# Interface edits in a nanobody against a Myxococcaceae response regulatory domain

The target is a response regulatory domain-containing protein from Myxococcaceae.

Target sequence: MGKRPTVLVLNGSEDLIEALEELLSEVGFQTKGARVQDIARGPLDFTTLVKETHPAVIVYDISVPFDLSWATFQKLAASPAAAGIPFVLTTTNREGAKEYTGPDVIELLLKPYDIDQFTRAVSLAARQGAGGAAVR

Starting nanobody (VHH), numbered sequentially along the chain: DVQLVESGGGLVQAGGSLGLSCAASGTNFLVVKRGWYRQAPGKQREMVATSRKKNRLNYADSAKGRFTISRDNAKNTVYLQMNSLKPEDTAVYYCNYRIYSLDGTSSDYWGQGTQVTVSS

This is the structural model for those sequences.
């Protein structure tokens, strides 16, 4: 039984993960955060993480080095476990942003973004993804 | 731009209580950590209490059992309730916010400090 939709927050910064989790929880989401380096080069298996959390949306930050971060995103988005799960991307890379697209990428937010813009993008993506969000 | 304003300091007698508050102003930033630090004359600034996301509180040994950190997220305000005050608690108390601005930078912001004086 799904109560509140879950947002999976993937970022390189533990502090930012915690701040985003607090923000998203206050607007009605369950959250799970993970550092990208723990998935890409460490002990976290992405497939297991997704299957255990059943996220309605995955938030992924494209950070320096941008080409490596983008390549990592492409691997995760191509995983069968992520099939049908929308992604919301964030980045400071204005020059590369036009190339940050994909079938599951619902929204790309250039930093700096408005907190309300971020929460609306995540809410919209969650409604399009796994469904079942408790929203009027 | 973020500004922090402490209030609530003053003079109290030993055994007394005092409540400090620190309001953060500004828009469009995420708070990672809120804290209280103090600095007595001739000493280094030291942590008193910190608060991270829900229920992750940390206290200096000198504050445990006597001081309580709390916060009101709607007002973006952090509080320090200080009970059973001792002369050695005399110091300038500073609030600290660690903030991520949405341009992706993380910074520590400090208030101007508020004097707490505990008389014998």
């Amino acid at each position: 039984m799904g109560k509140r939709p879950t947002v999976l927050v993937l970022n390189g910064s533990e502090d930012l993960i915690e701040a985003l989790e607090e923000l998203l929880s206050e607007v009605g989401f369950q959250t799970k955060g993970a550092r990208v380096q723990d998935i890409a080069r460490g002990p976290l298996d992405f497939t297991t993480l997704v299957k255990e959390t059943h996220p309605a949306v995955i938030v992924y930050d494209i950070s320096v080095p941008f080409d490596l971060s983008w390549a990592t995103f492409q691997k995760l988005a191509a995983s069968p476990a992520a099939a049908g799960i929308p992604f919301v991307l964030t980045t400071t890379n204005r020059e590369g942003a036009k190339e940050y697209t994909g079938p599951d990428v619902i929204e790309l937010l250039l930093k700096p973004y408005d907190i309300d813009q971020f929460t609306r993008a995540v809410s919209l993506a969650a409604r399009q993804g796994a469904g079942g969000a408790a929203v009027r | 731009d973020v500004q922090l304003v402490e209030s609530g300091g003053g003079l109290v007698q030993a055994g007394g209580s005092l409540g400090l508050s620190c309001a953060a102003s500004g828009t469009n930033f995420l708070v990672v950590k809120r804290g209280w630090y103090r600095q007595a004359p001739g000493k280094q600034r030291e942590m008193v209490a910190t608060s991270r996301k829900k229920n992750r509180l940390n206290y200096a040994d000198s504050a445990k059992g006597r001081f309580t950190i709390s916060r009101d997220n709607a007002k973006n305000t952090v509080y320090l309730q200080m009970n059973s005050l001792k002369p050695e608690d005399t110091a300038v108390y500073y609030c600290n916010y660690r903030i991520y601005s949405l341009d992706g930078t993380s910074s520590d912001y400090w208030g101007q400090g508020t004097q707490v004086t505990v008389s014998s």

All structures and binding outcomes described here come from computation, not from experiment.

## 1. L30F

L30F, in CDR1, ranks far worse than the starting design. The binder's L30 rests against a hydrophobic patch formed by target A19, L20, L23 and I115. The mutant cannot be placed reliably, so a poor fit of the larger ring is only an inference.

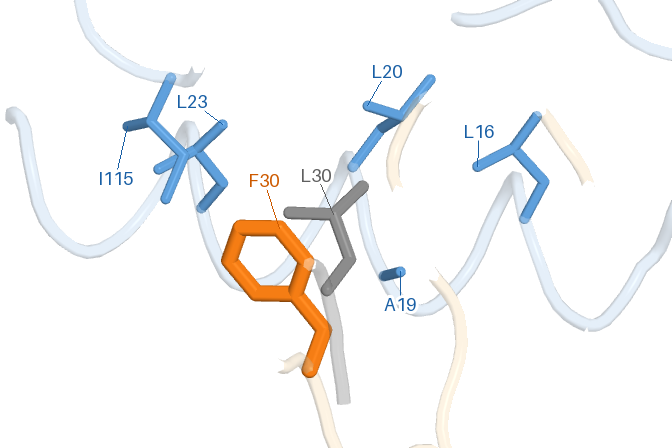
L30F near target L16, A19, L20, L23 and I115, with the old side chain gray, the new one orange and target residues blue. Only one of the repeated predictions is pictured each time, with dashes for its possible hydrogen bonds; a bond that most other predictions lack is treated as absent in the text.

## 2. F29L

The neighboring edit F29L is predicted to bind worse. The binder's F29 only grazes target I115, and the mutant's pose is uncertain, so contacts do not explain the loss. The ring may help shape CDR1.

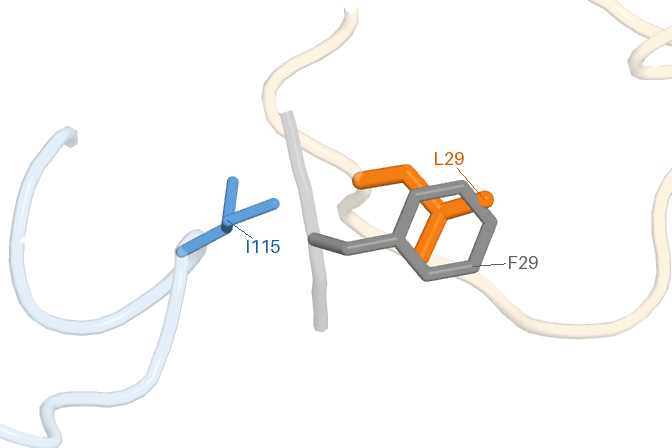
F29L near target I115, with the mutant laid onto the earlier design's pose.

## 3. Y100V

Y100V, in CDR3, is far superior by the score, and this mutant becomes the parent sequence. Valine gives up the tyrosine's hydrogen bond to target S13 but still lies against D15 and L16.

Nearby, binder L102 and D103 lose some packing, while new hydrogen bonds join the L102 backbone to target K111, the G104 backbone to target S13, and S106 to target D15. The smaller side chain probably lets the loop settle differently.

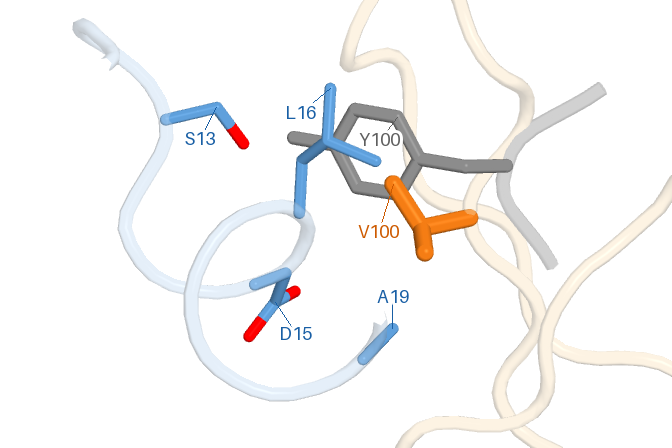
Y100V beside target S13, D15, L16 and A19.

## 4. V32Y/S106N

V32Y/S106N is predicted to destabilize the complex greatly. In CDR1, Y32 keeps the valine's contact with target D15 and adds a hydrogen bond, while N106 in CDR3 bonds to D15 as serine does. However, binder N28 loses its bond to the target Y113 backbone, and G104 its bond to target S13. Added bulk may displace both loops, although neither edit can be singled out.

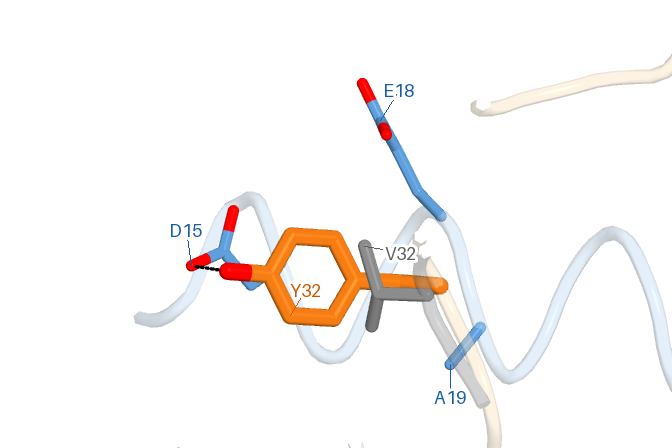
V32Y beside target D15, E18 and A19.

## 5. R34K

With R34K in CDR1, the design ranks worse than the parent sequence. Arginine makes marginal contact with target E22, whereas lysine has no persistent partner. Since the charge is unchanged, arginine's longer reach may be what matters.

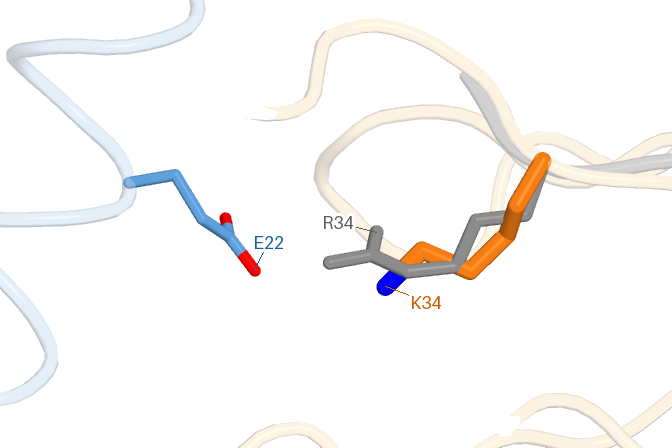
R34K near target E22.

## 6. K53T/G104E

The double mutant K53T/G104E is inferior by the score. In CDR2, threonine touches target E18 and E22 but forfeits the lysine's packing and salt bridge with E21. In CDR3, E104 replaces the glycine's backbone bond to target S13 with a salt bridge to K111, and also approaches the like charge of target D61. Either edit could be responsible, and a new bridge from binder R34 to target E22 does not compensate.

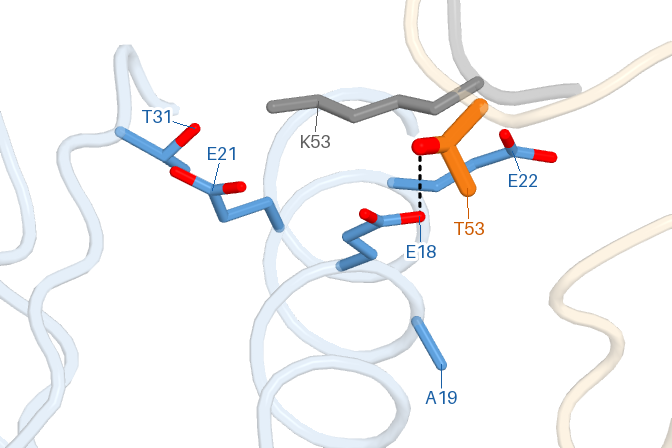
K53T among target E18, A19, E21, E22 and T31.

## 7. K53Y

K53Y is predicted to bind better and is carried forward. The salt bridge to target E21 disappears, but tyrosine lies along the helix across E18, E21, E22 and S25. It also hydrogen bonds to S25 and, through its backbone, to E18.

Broader coverage of the helix appears to outweigh the lost charge pair, even though binder N28 loses its bond to target Y113 and binder L30 its contact with target L20.

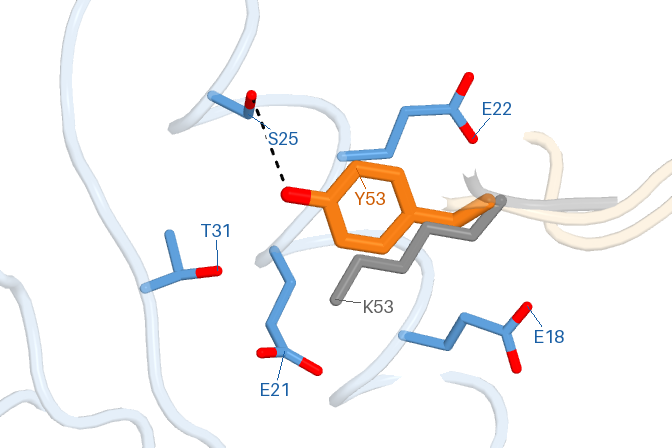
K53Y along target E18, E21, E22, S25 and T31.

## 8. L102F/D103W

L102F/D103W is predicted to stabilize the complex, and both CDR3 edits join the parent sequence. Before the edit, L102 touches target Y113 and makes a backbone bond to K111. F102 loses that bond but covers target K111, P112, Y113 and I115. Where D103 hardly reaches target K111, W103 sits against T92, K111 and P112.

Binder N28 also regains its bond to target Y113, while L30 loses contact with target L23. The two rings plausibly bury more of the target's loop surface, but their separate contributions are unknown.

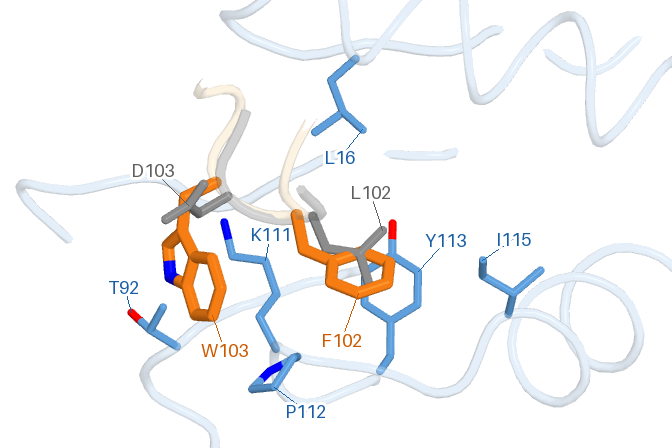
L102F/D103W with target L16, T92, K111, P112, Y113 and I115.

## 9. N28G

N28G, in CDR1, ranks far worse. Asparagine hydrogen bonds to the backbone of target Y113 and I115 and contacts D114 and I115, whereas glycine merely brushes I115. Binder F102 and W103 also lose some packing, which suggests that N28 anchors this side of the interface.

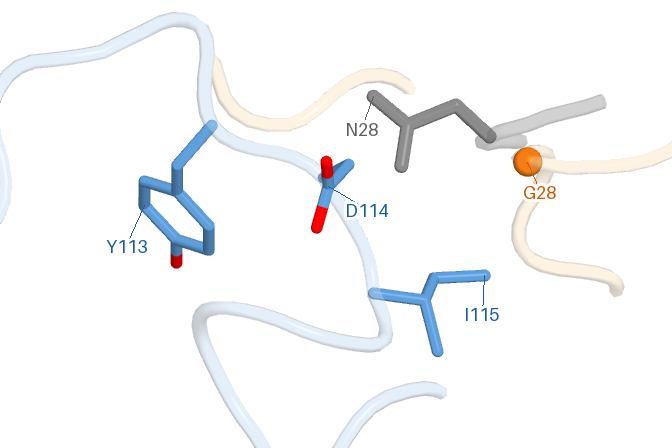
N28G beside target Y113, D114 and I115.

## 10. L30R

The L30R mutant is predicted to bind much worse. Arginine forms a salt bridge with target E26 in place of the leucine's contacts with L20 and I115, and binder N28 loses both bonds to the target backbone. A charge pair seems a poor exchange for filling the hydrophobic patch.

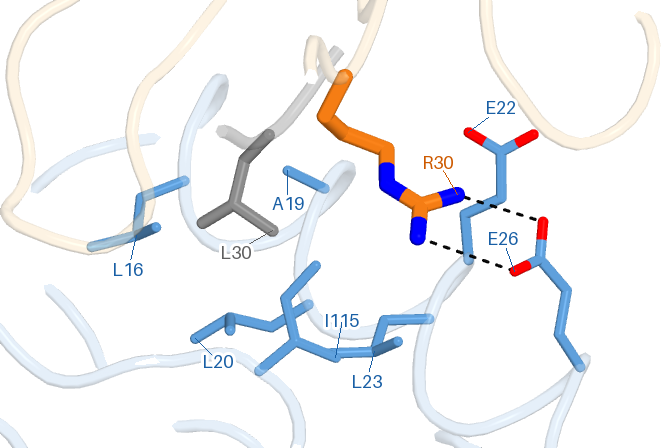
L30R with target L20, E22, L23, E26 and I115.

## 11. Y53K/S106G

Y53K/S106G is far inferior by the score. Lysine recovers the salt bridge to target E21 but loses contact with S25, and glycine removes the serine's hydrogen bond to target D15. Binder W103 also parts from target K111. Mutant 7 suggests that the reversion contributes, but the cost of S106G is not isolated.

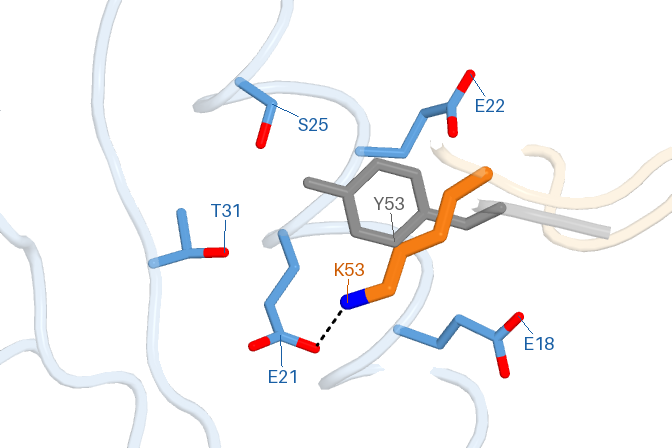
Y53K along target E18, E21, E22, S25 and T31.

## 12. R34K/F102Y

Together, the edits R34K/F102Y are predicted to destabilize the complex. In the parent sequence R34 now forms a salt bridge with target E22, which lysine does not maintain. Y102 adds hydrogen bonds to target K111 and the Y113 backbone but loses I115, and binder W103 loses target P112. R34K is unfavorable alone in mutant 5, so the effect of the added hydroxyl remains unclear.

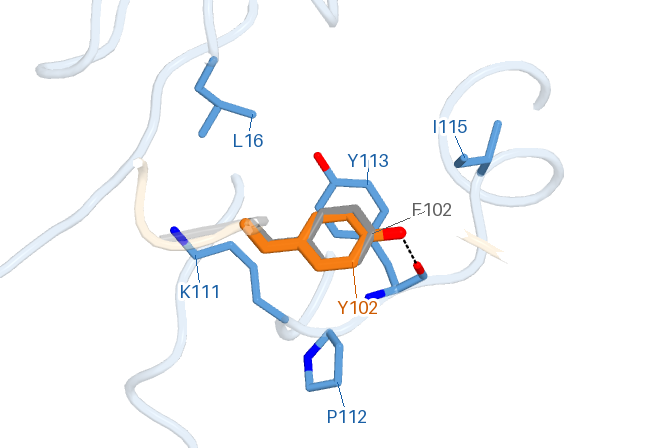
F102Y with target L16, K111, P112, Y113 and I115.

## 13. L30M/V100T

L30M/V100T ranks worse than the parent sequence. Methionine keeps target I115 and exchanges L20 for L16 and L23. Threonine contacts target D15 and L16 just as valine does. These contacts offer no clear explanation; methionine's flexibility and a polar group near target L16 are both possible costs.

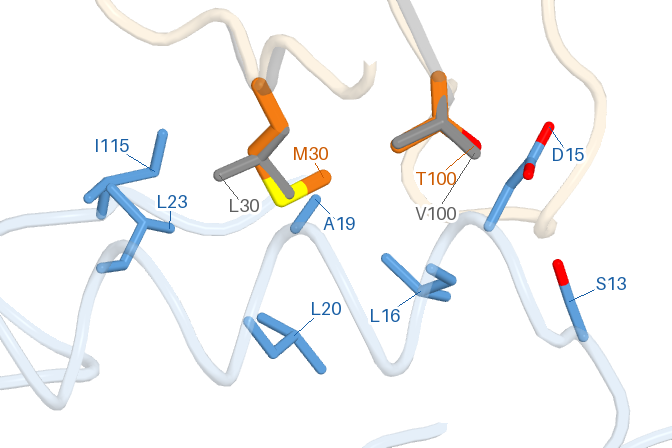
L30M/V100T with target D15, L16, L20, L23 and I115.

## 14. L30V

Predicted binding is much worse with L30V. Valine still touches target I115 but meets A19 instead of L20, and binder N28 no longer rests against I115. Hydrophobicity alone seems insufficient here, as the shorter, β-branched side chain probably cannot reach as deeply.

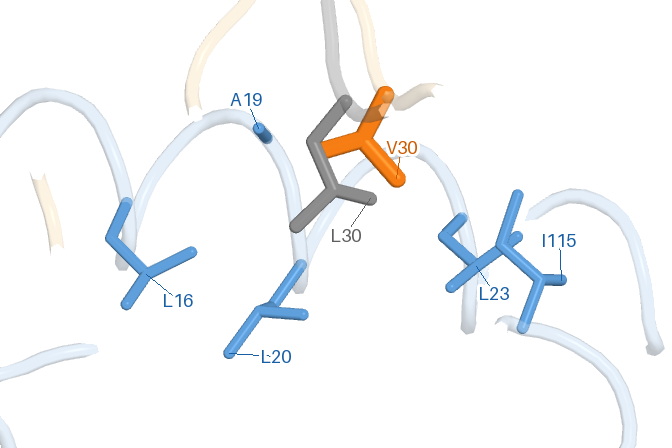
L30V near target L16, A19, L20, L23 and I115.

## 15. Y53F

Y53F is about equal by the score, and the parent sequence keeps tyrosine. Phenylalanine preserves the packing against target E18, E21, E22 and S25 without the hydrogen bond to S25. This implies that the ring, rather than the hydroxyl, supplies most of the benefit.

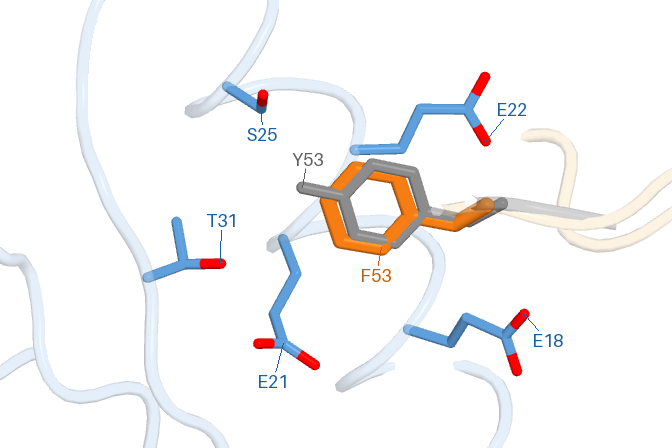
Y53F along target E18, E21, E22, S25 and T31.

## 16. L30F/R52Y

The L30F/R52Y mutant ranks far worse. F30 keeps target L20 and I115 and adds L16, A19 and Y113, while Y52 in CDR2 loses the arginine's salt bridge to target E18. Binder V32 and Y53 also lose their packing against E18, and F102 loses target I115. L30F fares badly alone in mutant 1, so the ring may crowd its neighbors, but the share due to R52Y is unknown.

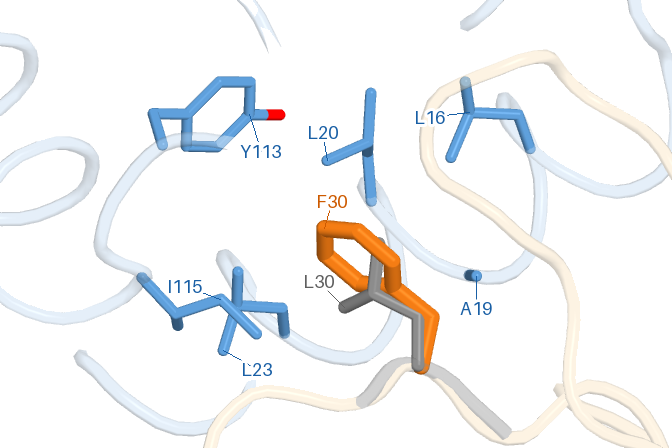
L30F with target L16, A19, L20, L23, Y113 and I115.

## Final design and target preferences

The best design carries K53Y/Y100V/L102F/D103W. It ranks far better than the starting nanobody, and its interface is predicted with confidence.

Final sequence: DVQLVESGGGLVQAGGSLGLSCAASGTNFLVVKRGWYRQAPGKQREMVATSRYKNRLNYADSAKGRFTISRDNAKNTVYLQMNSLKPEDTAVYYCNYRIVSFWGTSSDYWGQGTQVTVSS

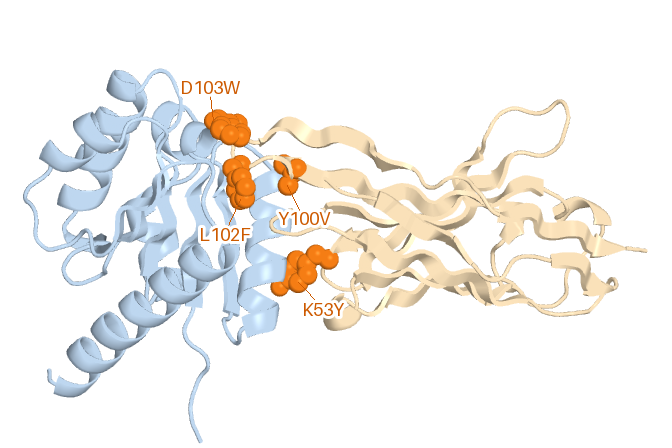
The whole final complex, with the target pale blue, the binder pale orange and side chains that differ from the start as orange spheres.

In CDR1, the predictions favor asparagine at binder position 28, bonding to the target backbone at Y113 and I115, and leucine at 30, fitting against target L20 and I115. In CDR3, they favor a compact valine at 100 and the aromatic pair F102 and W103 over the target loop around K111 and P112.

Along the target's acidic helix, they favor tyrosine or phenylalanine at binder position 53. Arginines surround this ring, with binder R52 and R56 pairing with target E18, and R34 and R71 with target E22, though only R34 is tested alone. Binder N73, G104 and S106 add hydrogen bonds whose individual value is not established.

The predictions argue against removing the side chain at 28, replacing leucine at 30 with a shorter, aromatic or charged residue, and making the seemingly mild edits F29L and R34K. Added bulk around target D15 also looks unfavorable. A new salt bridge or hydrogen bond is not expected to help when it disrupts the packing and backbone bonds already in place.